# Mutating a nanobody against an SCP2 domain-containing protein

The starting design was a 126-residue nanobody, modelled with its CDR3 lying against helices and loops of an SCP2 domain-containing protein.

Target: MATIEECRAALEKLSDNMQHAEGDVRTAAALDRSVSCHITDLDVTFAGRLQGGRIHVHDTIQGPPSEKAQIRLAMTGDDLVALVGGELHFAKAWGSGRVKLHAGVRDLLVLRKLL

Starting binder: QVQLQESGGGLVQAGGSLRLSCAASGSTFSSLALGWYRQAPGKEREFVAGIDTDGGTKYADSVKGRFTISRDNAKNTVYLQMNSLKPEDTAVYYCAVLRIIFGRIISTSVSNVLYWGQGTQVTVSS

Predicted complex (target, then binder):
Amino acid sequence: MATIEECRAALEKLSDNMQHAEGDVRTAAALDRSVSCHITDLDVTFAGRLQGGRIHVHDTIQGPPSEKAQIRLAMTGDDLVALVGGELHFAKAWGSGRVKLHAGVRDLLVLRKLL
Amino acid sequence: QVQLQESGGGLVQAGGSLRLSCAASGSTFSSLALGWYRQAPGKEREFVAGIDTDGGTKYADSVKGRFTISRDNAKNTVYLQMNSLKPEDTAVYYCAVLRIIFGRIISTSVSNVLYWGQGTQVTVSS
């Protein structure tokens, strides 16, 4: 079971990788949106903002998200680490229900470039 | 730290075939996205082919239909099968580990390369 520190490191790695995105992937990384990631097995939420091609985590909250972010993710800590590490692919995890993603329809169309 | 070692380069006649191999160590291979780049004398290093963690492939337009990238996770090795070789394919070929998001290659620019191999020379005679 991934620790909160491993989950935080995974989000930081994802943010760093987004800085190198080009083409269609850069369009998705360039969104300016509030974000939350609920780590379901730890029952911890990372709340922050996707801005300037980075993920800025502003709060770590016990339990589910306290505010409704524009982009909302939920998954286990192990799945977050696996997604960022390349062992788990987003489209398969989303389709199987392992990863929950909620966003506006226009944002989903743009975010599909990351899938 | 990932270490990459290429092999299989050499001299080949135009129209011939060659297979490059790249062995990787120092990380879990199945989680790596890998690519091949090449550098001809006096030219910039350019993307040739890439393979993501799920086996999805990308190719430079100049090699599509002639080159095939593949991976064998059991052997920690990525391959480049080069068919119908032309003198223009003459270059040092480099294996590379590429930066990913969710297992996908996010750029083919050399700035997206995390680790380079030592390179192997391919020379195609006319």

Numbering runs sequentially along each chain. Binder I101 and F102 rested on a hydrophobic patch that included target L14, M18, L83 and F90, while binder R99, I100, I106 and S107 followed the target from N17 to V25. CDR1 and CDR2 met the target loop around E87 and H89.

All structures and outcomes here were computed, not measured. Each candidate was made from the template, the best design up to that point.

## L114->E

For binding to the target, L114->E was predicted to be beneficial. The binder's CDR3 leucine had made no lasting contact, whereas glutamate formed a salt bridge with target K13. This apparently outweighed changes at binder R99, which lost its hydrogen bond to target N17 and lay near the like charge of K13. The candidate became the template.

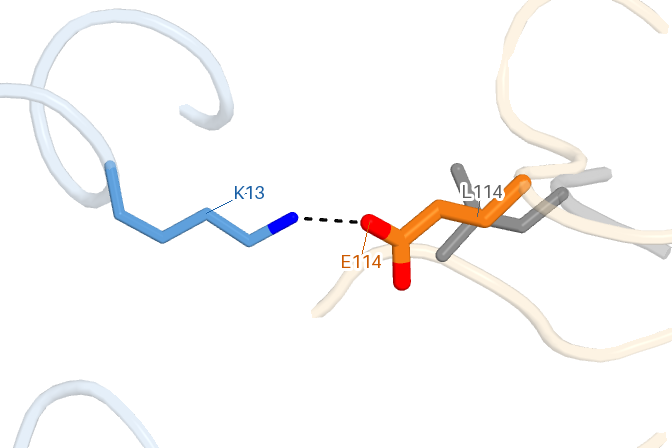
L114->E beside target K13, with the old side chain gray, the new one orange and target residues blue. Here and below, any dashes link polar atoms that lie close in one sampled model; the discussion ignores those that don't recur across predictions.

## F102->Y and S109->K

With F102->Y and S109->K, the binder's predicted hold was much looser. In CDR3, F102 had nestled among target L14, L83, F90 and L115, while S109 only grazed target E22. The candidate could not be placed reliably. A hydroxyl may suit that hydrophobic patch poorly, though neither mutation was tested alone.

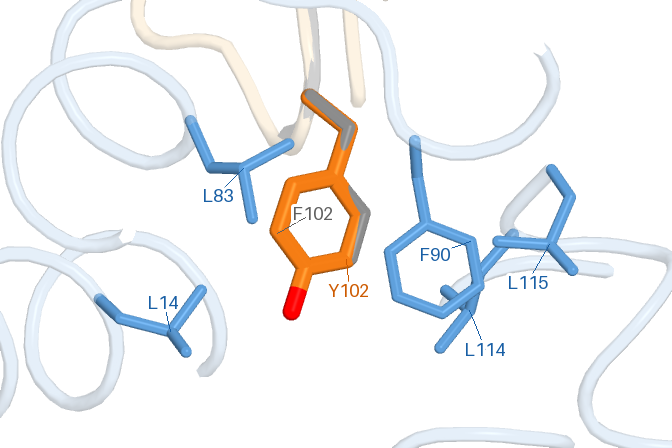
F102->Y with target L14, L83, F90, L114 and L115.

## F102->Y and S107->R

For the binder carrying F102->Y and S107->R, modelled association was strongly disfavored relative to the template. Besides altering the same ring, this pair removed a serine that had hydrogen-bonded to target E22. Again no dependable pose emerged, casting suspicion on the shared tyrosine without clearing the arginine.

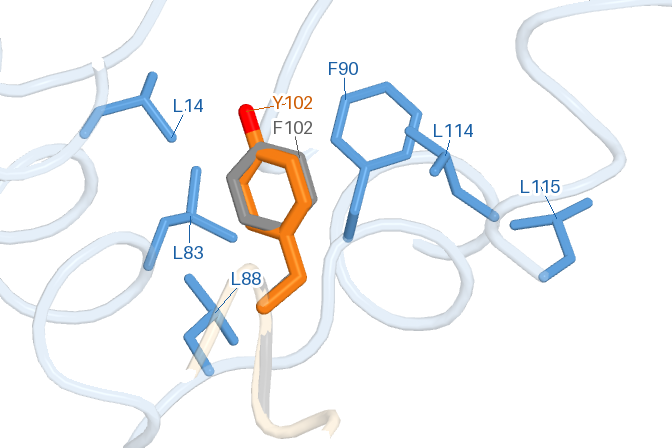
F102->Y amid target L14, L83, L88, F90, L114 and L115.

## R99->Q

R99->Q was predicted to be highly detrimental to binding. The CDR3 arginine had lain against target N17 and H20, hydrogen-bonding to the latter. Glutamine removed the positive charge near target K13, yet left the binding geometry uncertain. Arginine's reach probably mattered more than that repulsion.

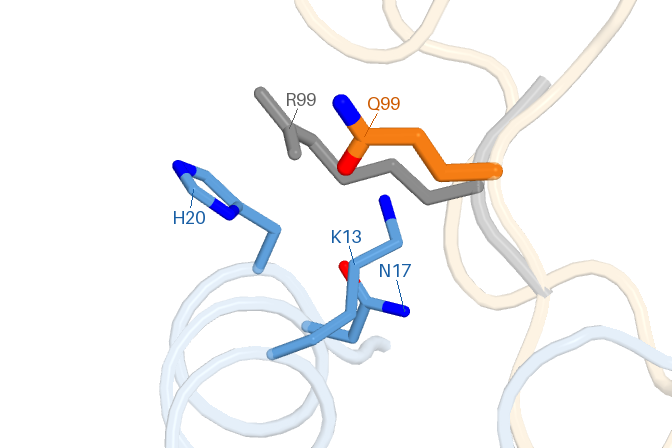
R99->Q near target K13, N17 and H20.

## I106->V and N112->S

The CDR3 mutations I106->V and N112->S tightened the predicted hold. The smaller valine stayed against target H20 and A21, with a backbone hydrogen bond to E22. Serine settled against target H20, which asparagine had only brushed, and binder R99 regained its hydrogen bond to target N17. Smaller side chains may have let the loop seat closer. Both were carried forward.

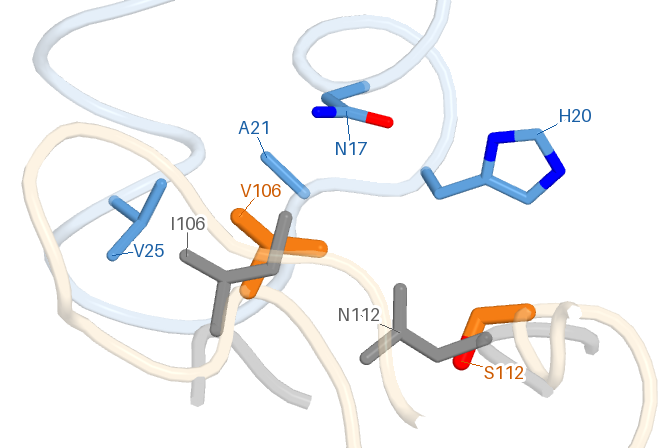
I106->V and N112->S with target N17, H20, A21 and V25.

## I100->Y

With I100->Y, computed association was strongly disfavored relative to the template. This CDR3 position kept its backbone hydrogen bond to target N17, and tyrosine added packing against target G85 and G86 and a hydrogen bond to the G85 backbone. These contacts did not explain the decline.

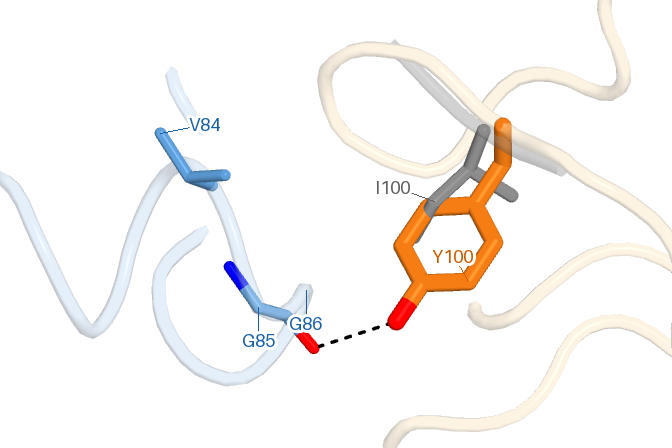
I100->Y beside target V84, G85 and G86.

## S31->G and S109->R

Together, S31->G and S109->R were beneficial for predicted binding. In CDR1, glycine skimmed target G85 to E87 as serine had, while nearby binder T28 gained packing and a hydrogen bond with E87. In CDR3, arginine turned a glancing contact with target E22 into packing and a salt bridge. Either mutation could have helped, and both entered the template.

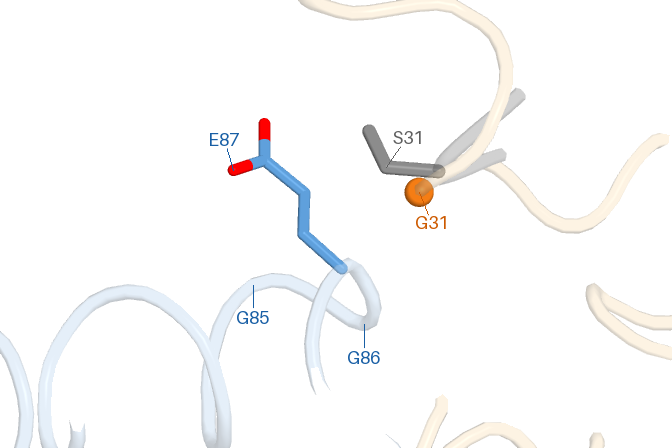
S31->G opposite target G85, G86 and E87.

## R104->M

R104->M loosened the binder's modelled hold. Methionine preserved this CDR3 position's contact with target L114 but could not donate arginine's hydrogen bond to the backbone of target K13. That loss was the likely cost, despite new packing between binder D54 and target H89.

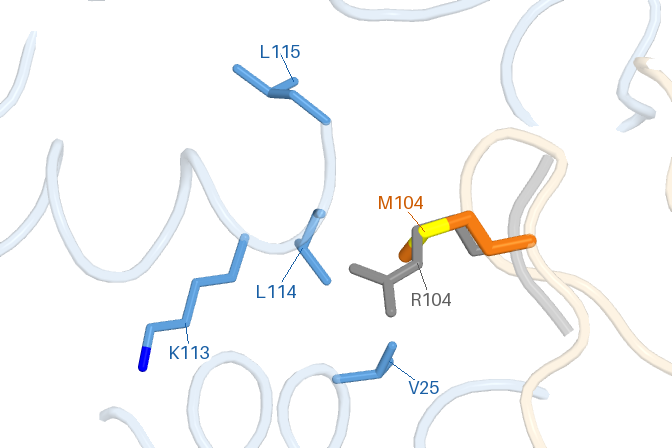
R104->M with target V25, K113, L114 and L115.

## V106->L and R109->G

For the binder carrying V106->L and R109->G, predicted association fell far below the template's. Leucine touched target V25 but lost H20, A21 and the backbone pairing with E22. Glycine offered E22 a backbone hydrogen bond in place of the salt bridge. Binder S107 and T28 also lost hydrogen bonds, and new contacts from binder T53 to target G86 and H89 apparently could not compensate.

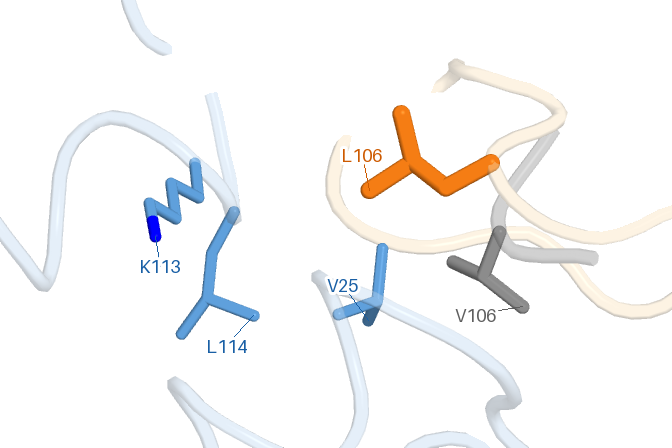
V106->L near target V25, K113 and L114, with the old binder laid onto the new pose.

## I101->E and R104->G

I101->E with R104->G was severely detrimental to computed binding. In CDR3, isoleucine had contacted target L14, N17, M18, V25 and L114, and arginine had engaged target K13's distant counterpart K113 through its backbone. No reliable pose was found. Plausibly, the hydrophobic patch resisted a charge, while glycine gave up useful side-chain contacts.

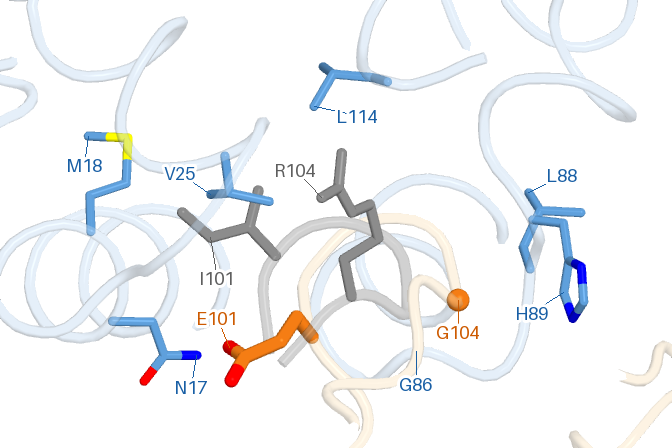
I101->E and R104->G with target N17, M18, V25, G86, L88, H89 and L114.

## D54->Y

The effect of D54->Y was a tighter predicted hold. The CDR2 aspartate had hydrogen-bonded to target H89. Tyrosine packed against that histidine instead, and binder T53 gained a hydrogen bond to it. The broad aromatic surface likely helped, although binder T28 lost its hydrogen bond to target E87. This candidate became the template.

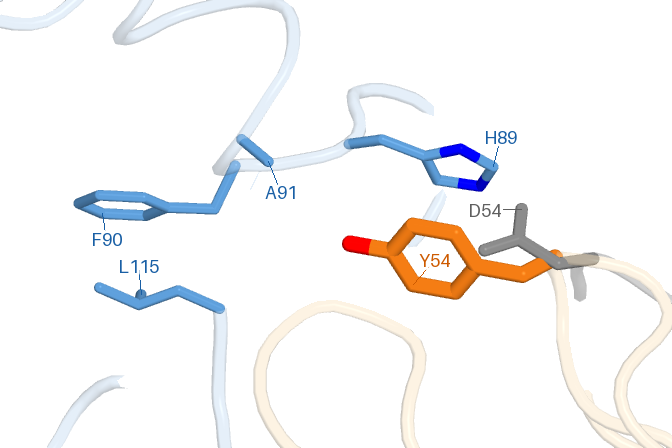
D54->Y beside target H89, F90, A91 and L115.

## I100->L and S107->Q

With I100->L and S107->Q, modelled association was heavily disfavored against the template. Leucine retained the backbone bond to target N17. Glutamine exchanged serine's hydrogen bond to target E22 for one to the H20 backbone, and binder S112 lost its packing on H20. This rearrangement may have outweighed gains elsewhere, including a salt bridge from binder R99 to target D16.

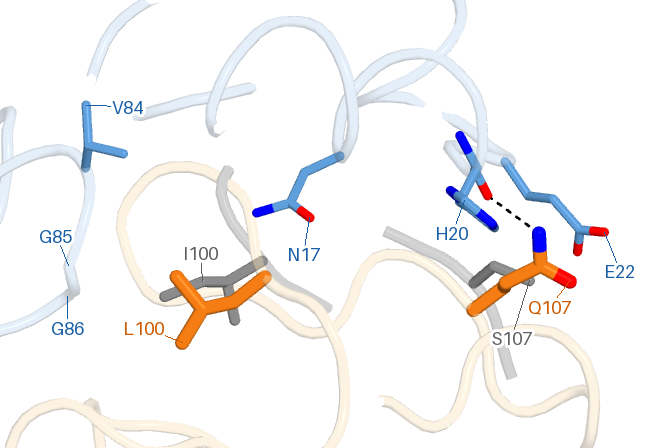
I100->L and S107->Q with target N17, H20, E22 and V84 to G86.

## Y54->I and R109->Y

Y54->I with R109->Y was predicted to be detrimental. Isoleucine still lay against target H89, and the new tyrosine against target E22, but arginine's salt bridge to E22 and hydrogen bond to the H20 backbone disappeared. The missing charge offered one explanation, and the missing CDR2 ring another.

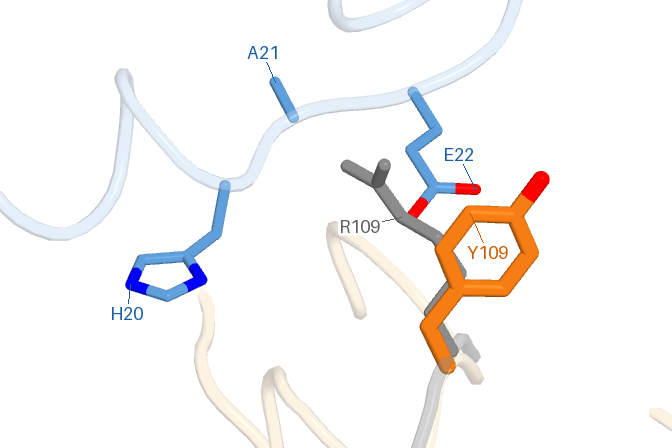
R109->Y near target H20, A21 and E22.

## S30->N and F102->Y

S30->N and F102->Y left the computed hold much looser. CDR1 position 30 remained peripheral. Tyrosine contacted target F90, L114 and L115 but lost L14 and L83, and binder I101 lost target L114. This shift fitted the idea that the hydroxyl was hard to bury.

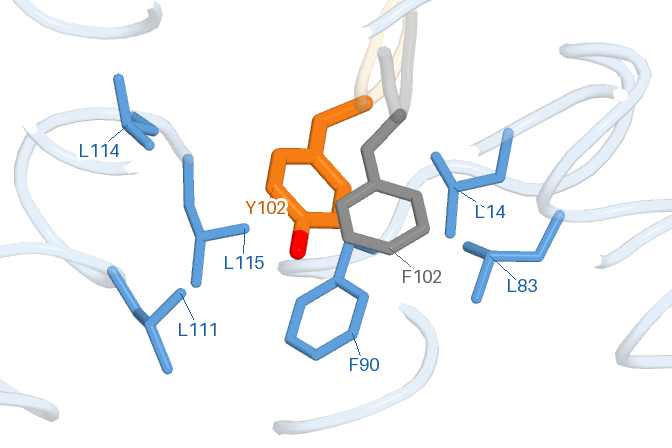
F102->Y among target L14, L83, F90, L111, L114 and L115.

## F102->V and S111->N

For the binder carrying F102->V and S111->N, predicted association was disfavored relative to the template. CDR3 position 111 merely brushed target H20 before and after. Valine touched target F90, L114 and L115 but, though hydrophobic, seemed too small to maintain contact with L14 and L83 as well.

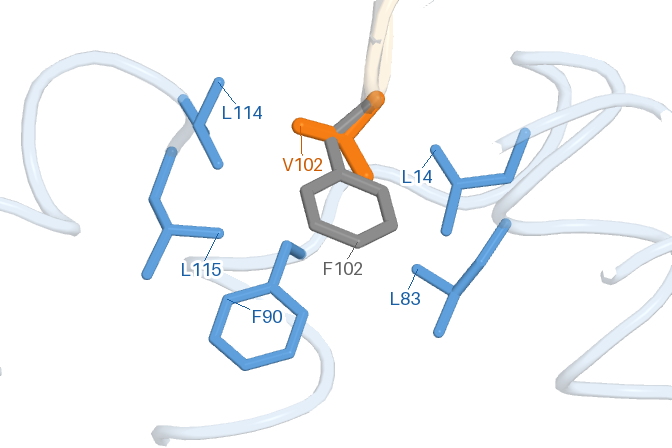
F102->V with target L14, L83, F90, L114 and L115.

## G31->R and F102->V

G31->R with F102->V was highly detrimental to modelled binding. Arginine formed a salt bridge with target E87, but valine kept only target L83 and L115, losing L14 and F90. Contacts also shifted elsewhere, with binder T28 leaving E87. An underfilled patch probably contributed, although the arginine may have added its own cost.

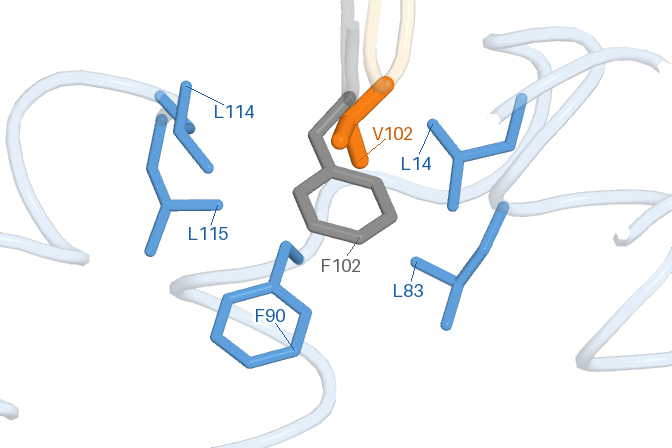
F102->V facing target L14, L83, F90, L114 and L115.

## The final design

The best design combined S31->G, D54->Y, I106->V, S109->R, N112->S and L114->E. Its interface was confidently modelled, and its predicted binding was far better than the starting design's.

Final binder: QVQLQESGGGLVQAGGSLRLSCAASGSTFSGLALGWYRQAPGKEREFVAGIDTYGGTKYADSVKGRFTISRDNAKNTVYLQMNSLKPEDTAVYYCAVLRIIFGRIVSTRVSSVEYWGQGTQVTVSS

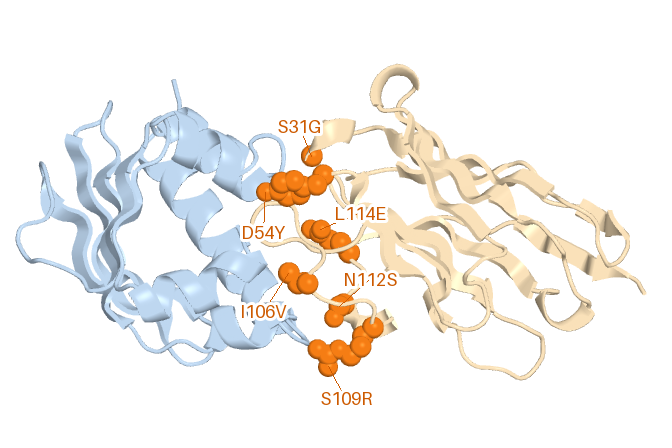
The final complex, with the target pale blue, the binder pale orange and side chains that differ from the start as orange spheres.

## What this target wants from a binder

The predictions favored a hydrophobic center, with binder I101 and F102 covering target L14, M18, L83 and F90. Around it, they favored long, hydrogen-bonding arginines at binder positions 99 and 104, isoleucine at 100, and compact V106, S107 and S112 along target H20 to E22. At the edges, the preferred design paired binder E114 with target K13, binder R109 with target E22, and aromatic binder Y54 with target H89.

The predictions disfavored tyrosine at binder position 100, glutamine at 99 and methionine at 104. They also argued against a hydroxyl or a small side chain at 102, an acid at 101, larger residues at 106 and 107, and losing R109, although that evidence came only from paired mutations.